Side-chain swaps in a minibinder against a HEAT repeat protein

The target is a HEAT repeat domain-containing protein from Gammaproteobacteria, and the sequence used here may be just one domain of it.

Target sequence: MTKELSSEDCKKCIGYLLERSEDANTRVAAAESLMYCIGQAPKDALFKVLMDDSEPDYMREEAAGSLGTLWAESEIEYERLIQIQPPLLDEVLCDFDLYNLKLNKSKLGKSLNLFVERYVGRKFMA

The binder is a helical miniprotein of 63 residues.

Starting sequence: SVAQDMKEYLLGRAEFIVKDPEKRAELKRLAEQTFDSLEAAGASSPFVQLSARRIAREIRRNA

The site on the target is mostly helical. It includes an acidic group of residues (E61, E62, D90, E91, D95 and D97) and more hydrophobic surface from M35, Y36, C94, L98, Y99 and L101, along with the positively charged K102. The binder faces it with helices 1 and 3.

All the structures and changes in binding described here come from computation, not from measurement. Each step makes one swap in the current lead, the highest-ranked design so far, and is judged against it.

Step 1. Binder F35 sits in helix 2 and has no stable contact with the target. What does F35M do to the starting design?

Prediction: The modelled interface deteriorates sharply, and the variant cannot be placed reliably on the target. The contacts do not explain this, though an indirect effect on the binder's own packing is possible. F35 stays.

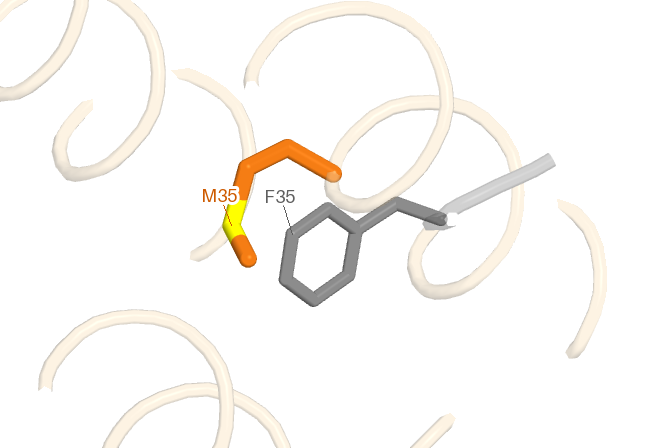
The binder's F35M swap, with the old side chain in gray and the new one in orange; target residues, blue in close-ups, are too distant to be drawn here. Each close-up shows one of several predicted models, with close polar atoms joined by dashes; the text follows the consensus of the predictions, so the two can differ.

Step 2. In helix 3, binder A56 only grazes target C94. How does A56V fare?

Prediction: The swap is computed to be strongly unfavorable, and no dependable binding arrangement emerges. Valine is bulkier than alanine and less suited to a helix, so it may crowd the interface or strain helix 3. The current lead keeps A56.

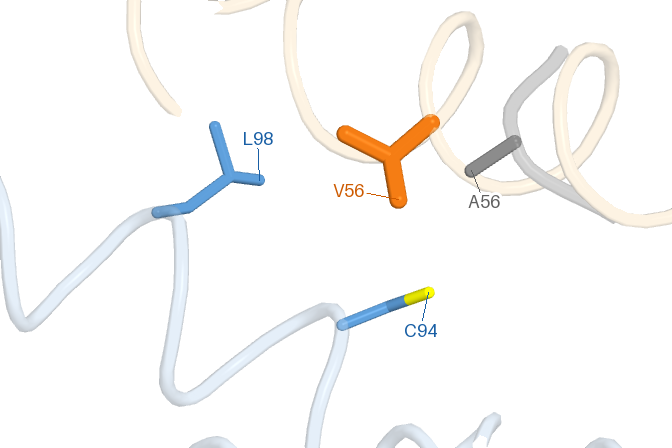
A56V on the binder, beside target C94 and L98.

Step 3. Binder R57, in helix 3, rests against target E61 and forms salt bridges with E61, E62 and E91. What follows from R57K?

Prediction: Predicted affinity decreases, and the binder's placement becomes uncertain. Lysine keeps the charge, but its single amino group probably cannot span these carboxylates as arginine's broad guanidinium group does. R57 is retained.

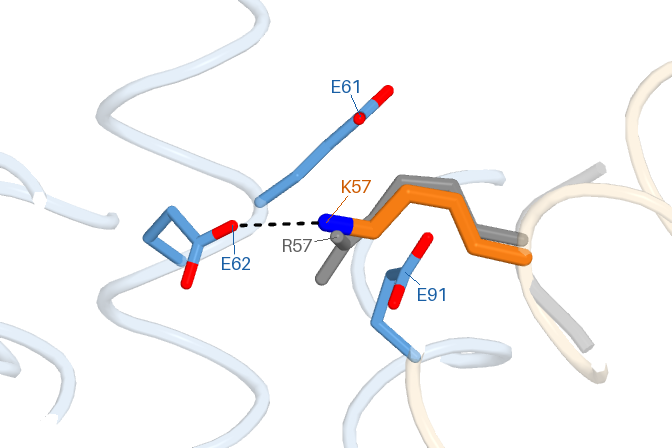
R57K on the binder, among target E61, E62 and E91.

Step 4. From helix 1, binder Y9 lies against target C94, D97, L98 and L101 and hydrogen-bonds to D97. What is the effect of Y9L?

Prediction: This swap is expected to reduce affinity greatly. There is no trustworthy model of the new contacts, but leucine lacks both the flat ring and the hydroxyl, which suggests that hydrophobicity alone is not enough here. Y9 remains.

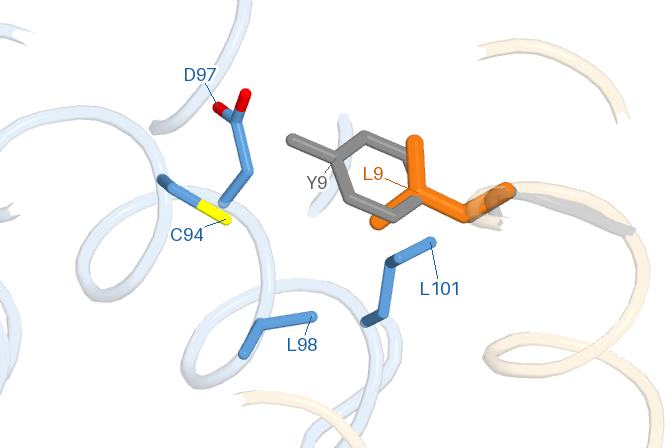
The binder's Y9L variant laid onto the earlier design's pose, with target C94, D97, L98 and L101.

Step 5. Near the end of helix 3, binder R60 touches target D90 and E91, forming a salt bridge with the latter. What happens with R60G?

Prediction: The change is predicted to diminish binding severely, leaving no well-defined complex. Glycine removes the charged side chain and may also loosen the helix, and either could contribute. The swap is set aside.

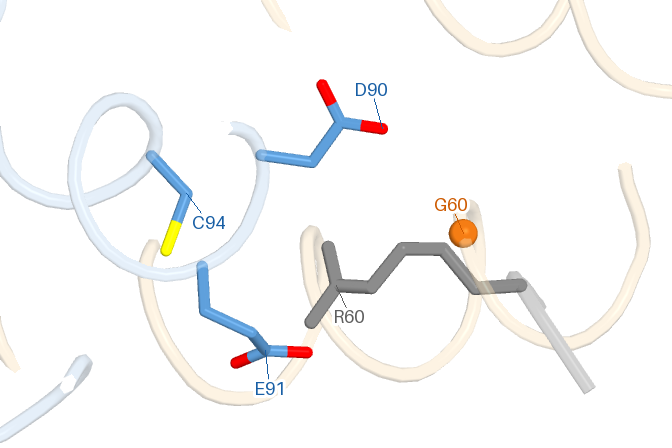
R60G on the binder, near target D90, E91 and C94.

Step 6. Binder R53, in helix 3, lies over target G65 and makes salt bridges with E62 and D95. How does R53K compare?

Prediction: Predicted affinity decreases steeply, and the bound position is unresolved. Arginine's longer reach and flat, hydrogen-bonding tip seem to matter beyond its charge. The current lead keeps R53.

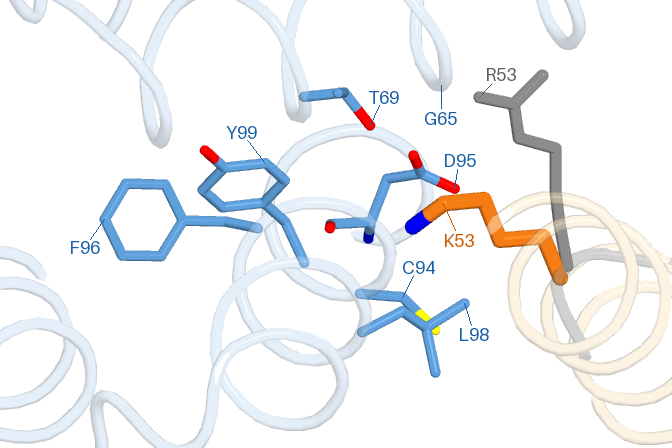
The binder's R53K variant laid onto the earlier design's pose, with target residues including G65, T69 and D95.

Step 7. Also in helix 3, binder R54 forms a salt bridge with target E32. What does R54M bring?

Prediction: The result is computed to be highly unfavorable, with no reliable placement of the binder. Methionine is long but uncharged, so loss of the pairing with E32 is a plausible cause. The starting design is still the current lead.

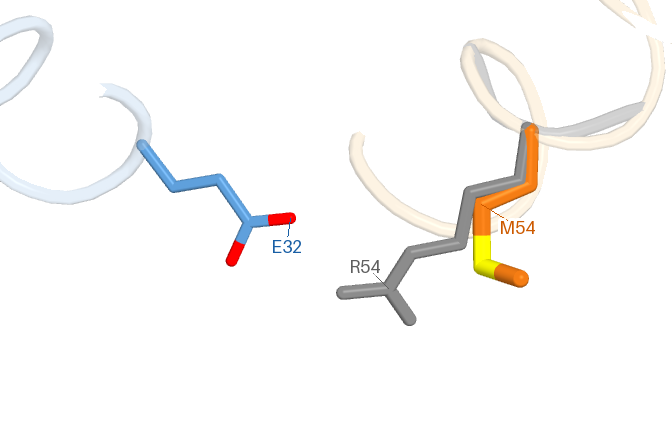
The binder's R54M variant laid onto the earlier design's pose, next to target E32.

Step 8. Binder Q49, in helix 3, hydrogen-bonds to target T69, D95 and K102 and also leans on K102. How does Q49F affect binding?

Prediction: The modelled interface improves. F49 settles against target L98, Y99 and K102. Elsewhere, binder R53 gains a hydrogen bond to target T69 and loses its salt bridge with E62, while binder P46 loses its packing against target Y36. Covering this largely nonpolar patch with a ring appears to be worth more than glutamine's hydrogen bonds. Q49F is carried forward.

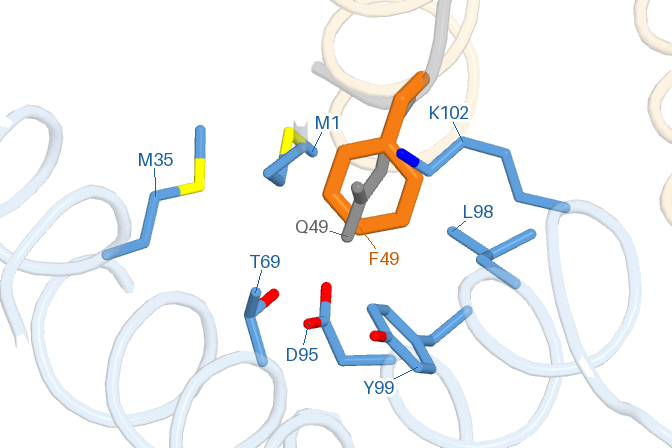
Q49F on the binder, with target residues including T69, D95, L98, Y99 and K102.

Step 9. Binder I17, in helix 1, makes no lasting contact with the target. What comes of I17M?

Prediction: The swap is expected to enhance affinity. M17 only brushes target D90, while binder R13, a turn away, now rests on target C94. The flexible, unbranched methionine may help helix 1 settle against the target, although such light contact explains little. I17M joins Q49F in the current lead.

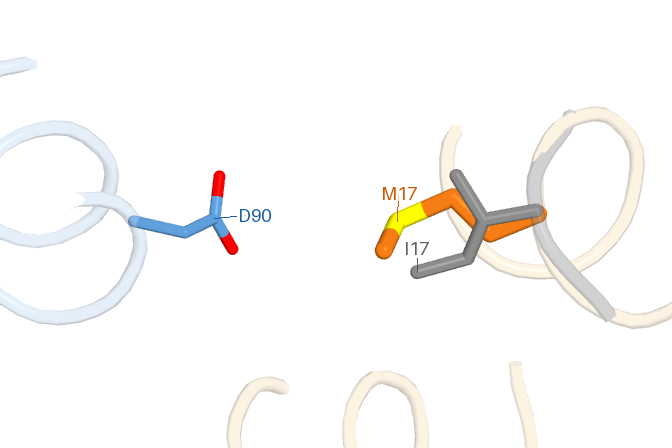
I17M on the binder, near target D90.

Step 10. In this new background, binder F35 in helix 2 still has no regular target partner. What does F35M do here?

Prediction: Predicted affinity is essentially unchanged. M35 also stays off the target, while binder R57 gains packing against target E91 and loses its salt bridge with E61. The contrast with step 1 suggests that the starting design is more easily unsettled than the current lead. The swap is not adopted.

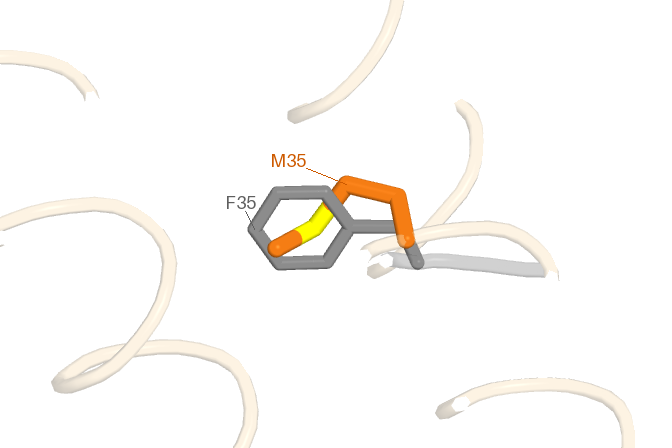
F35M on the binder, with no target residue near enough to draw.

Step 11. Binder Y9 now contacts target M125 as well as C94, D97, L98 and L101, and it still hydrogen-bonds to D97. How does Y9F fare?

Prediction: The modelled interface deteriorates. F9 touches the same residues but cannot make the hydrogen bond to D97. Since only the hydroxyl is removed, that bond is probably a useful part of what tyrosine supplies. Y9 stays.

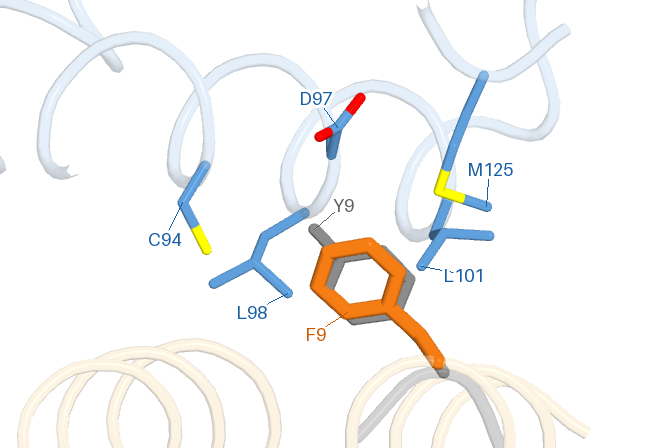
Y9F on the binder, against target C94, D97, L98, L101 and M125.

Step 12. Binder R57 still lies against target E61 and pairs with the charges of E61, E62 and E91. What is the effect of R57N?

Prediction: The swap is predicted to diminish binding greatly. N57 makes only a hydrogen bond to target E91. Taken with the lysine variant, this suggests that the glutamate cluster calls for length, positive charge and a broad tip together. The current lead keeps R57.

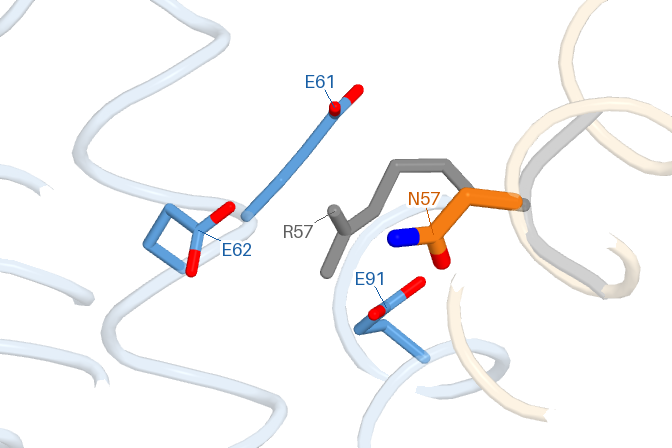
R57N on the binder, with target E61, E62 and E91.

Step 13. The ring of binder Y9 covers target C94, D97, L98, L101 and M125, with its hydroxyl bonded to D97. What follows from Y9A?

Prediction: Predicted affinity decreases sharply, and the variant has no dependable bound position. Alanine gives up both ring and hydroxyl. Phenylalanine is costly too, but less so than leucine or alanine, which implies that the ring anchors helix 1 and the hydroxyl adds to its hold. Y9 is retained.

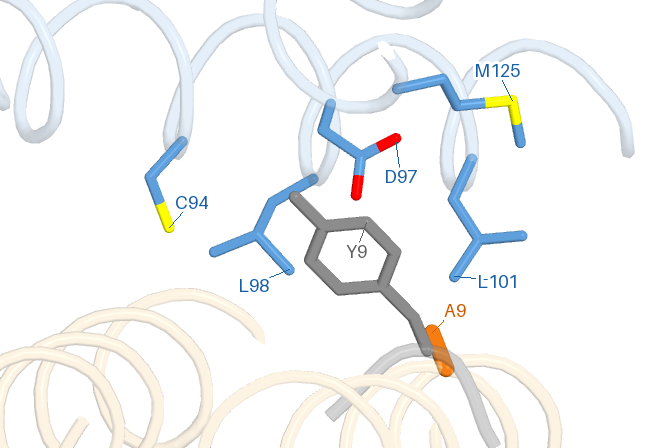
Y9A on the binder, facing target C94, D97, L98, L101 and M125.

Step 14. In the current lead, binder F49 nestles against target M35, L98 and K102. How does F49Y compare?

Prediction: The swap is computed to be unfavorable. Y49 keeps those neighbours, adds target M1 and Y99, and hydrogen-bonds to T69 and D95, while binder R57 loses its salt bridge with target E61. That loss, or the cost of stripping water from a polar group, may outweigh the new bonds. Glutamine also bonds to T69 and D95 and also ranks below phenylalanine. F49 remains.

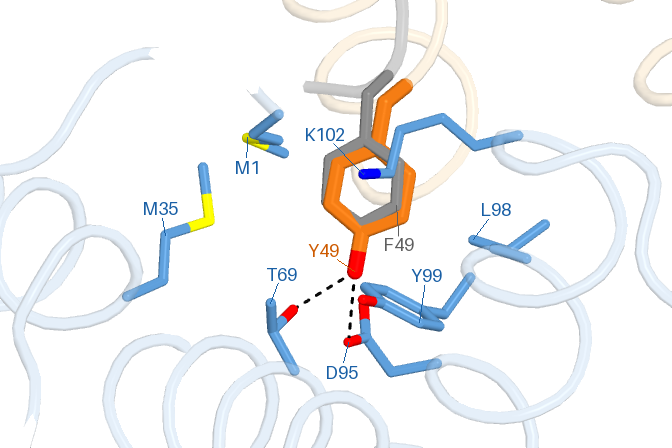
F49Y on the binder, with target residues including M35, T69, D95, L98 and K102.

Step 15. Binder R13, in helix 1, forms a salt bridge with target D90 and touches C94, while lying close to the like charge of target R122. What happens with R13G?

Prediction: The change is expected to reduce affinity substantially. G13 merely skims target M125, although binder F49 gains contact with target D95. Arginine's salt bridge and packing seem to outweigh any repulsion from R122, and glycine may weaken the helix as well. R13 stays.

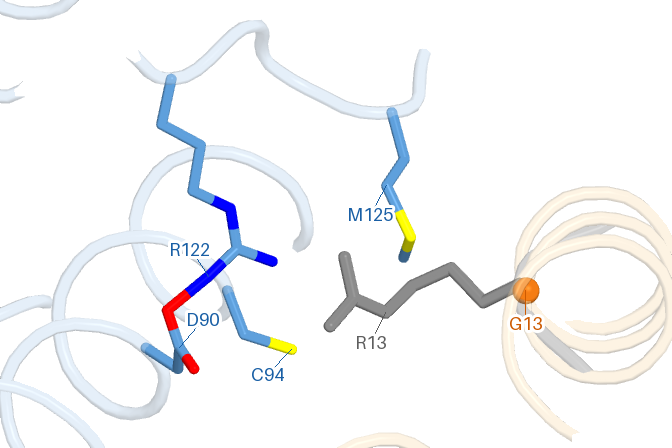
R13G on the binder, near target D90, C94, R122 and M125.

Step 16. Near the start of helix 3, binder P46 makes only glancing contact with target Y36. What does P46E do?

Prediction: Predicted affinity increases. E46 lies against target Y36, hydrogen-bonds to it and forms a salt bridge with K102, and binder F49 gains packing against target D95. Glutamate probably suits this spot because its carboxylate can engage both a hydrogen-bond donor and a positive charge, which proline's side chain cannot. P46E is carried forward with I17M and Q49F.

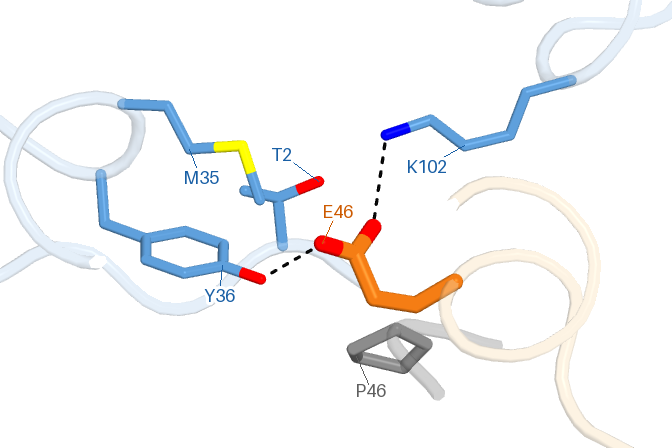
P46E on the binder, with target T2, M35, Y36 and K102.

Step 17. The next binder residue in helix 3, F47, has no persistent contact with the target. How does F47T fare?

Prediction: The modelled interface is about as good as before. T47 does not engage the target either, and the only new feature is that binder R13 sits close to the like charge of target R122. The ring at position 47 appears to matter little for predicted binding. The current lead keeps F47.

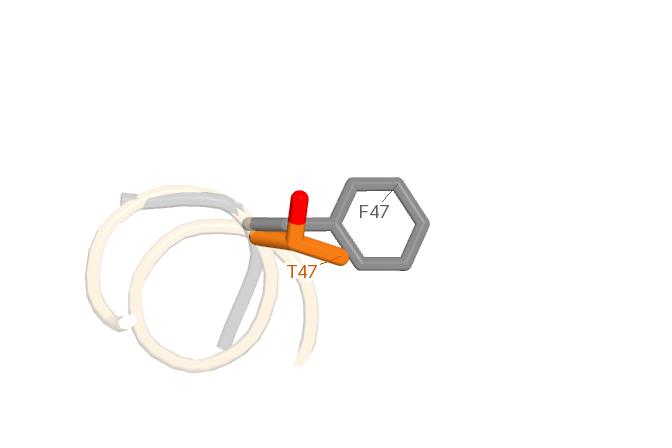
F47T on the binder, with no target residue close enough to show.

Step 18. Binder E46 touches and hydrogen-bonds to target Y36 and pairs with K102. What comes of E46D?

Prediction: The swap is computed to be roughly neutral. The shorter D46 keeps the salt bridge with target K102 but loses the contacts with Y36. This suggests that the charge pair accounts for more of the advantage over proline than the Y36 contacts do. E46 remains.

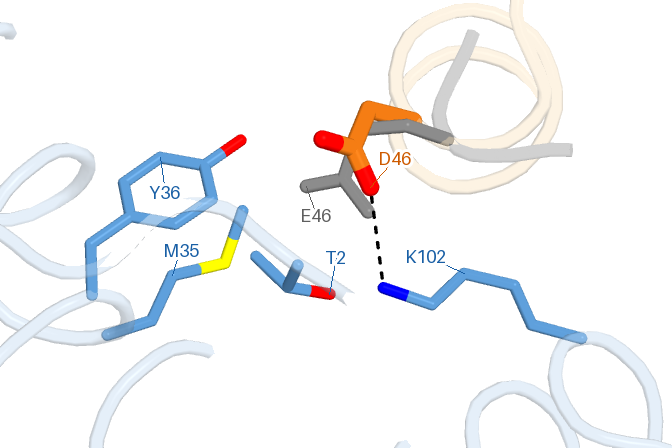
E46D on the binder, beside target T2, M35, Y36 and K102.

Step 19. With I17M, P46E and Q49F in place, binder F35 in helix 2 remains clear of the target. What is the effect of F35M in this setting?

Prediction: Predicted affinity holds about level, and M35 makes no stable target contact. As in step 10, the swap is tolerated, so its effect seems to depend on the rest of the design. The current lead is unchanged.

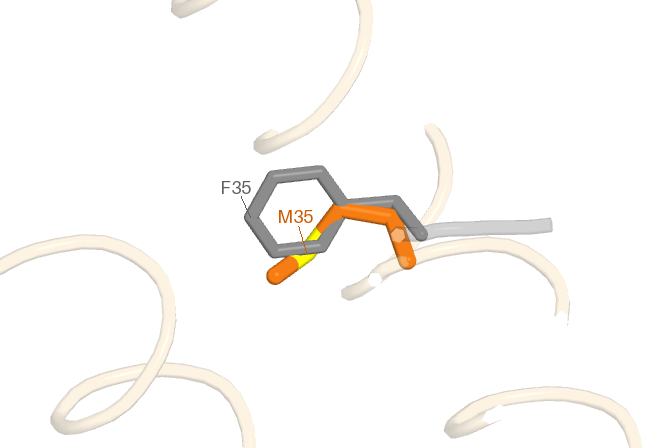
The binder's F35M swap, with no target residue within drawing distance.

The best design of the series carries I17M, P46E and Q49F. Its predicted binding is far better than that of the starting design, and its interface is modelled with confidence.

Final sequence: SVAQDMKEYLLGRAEFMVKDPEKRAELKRLAEQTFDSLEAAGASSEFVFLSARRIAREIRRNA

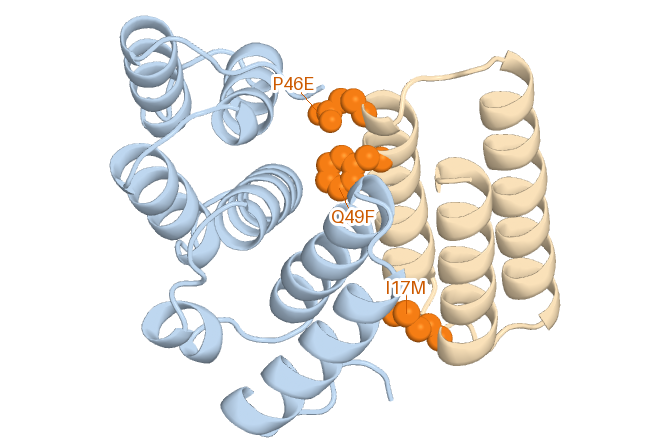
The whole final complex, with the target in pale blue, the binder in pale orange and the side chains that differ from the start as orange spheres.

Against this target, the predictions favor a hydrophobic centre flanked by matched charges. The centre forms around target L98, which binder M6, Y9, F49 and A52 all touch. Of the residues tried, position 9 does best with tyrosine, whose ring covers the surface while its hydroxyl reaches target D97. Position 49 does best with phenylalanine, even though glutamine and tyrosine offer hydrogen bonds there.

Over the acidic surface, the predictions favor arginine. Binder R13 pairs with target D90, R53 with D95, R57 with E62 and E91, and R60 with D90 and E91. Binder R54 is also preferred to methionine in the starting design, although its salt bridge is absent from the final interface. Opposite target K102 the preference reverses, and glutamate or aspartate serves at binder position 46. At the rim, methionine is favored over isoleucine at binder position 17.

The swaps to avoid, on these predictions, are lysine at binder positions 53 and 57, a short neutral side chain at 57, glycine at 13 or 60, loss of the ring or hydroxyl at 9, and valine in place of the small alanine at 56.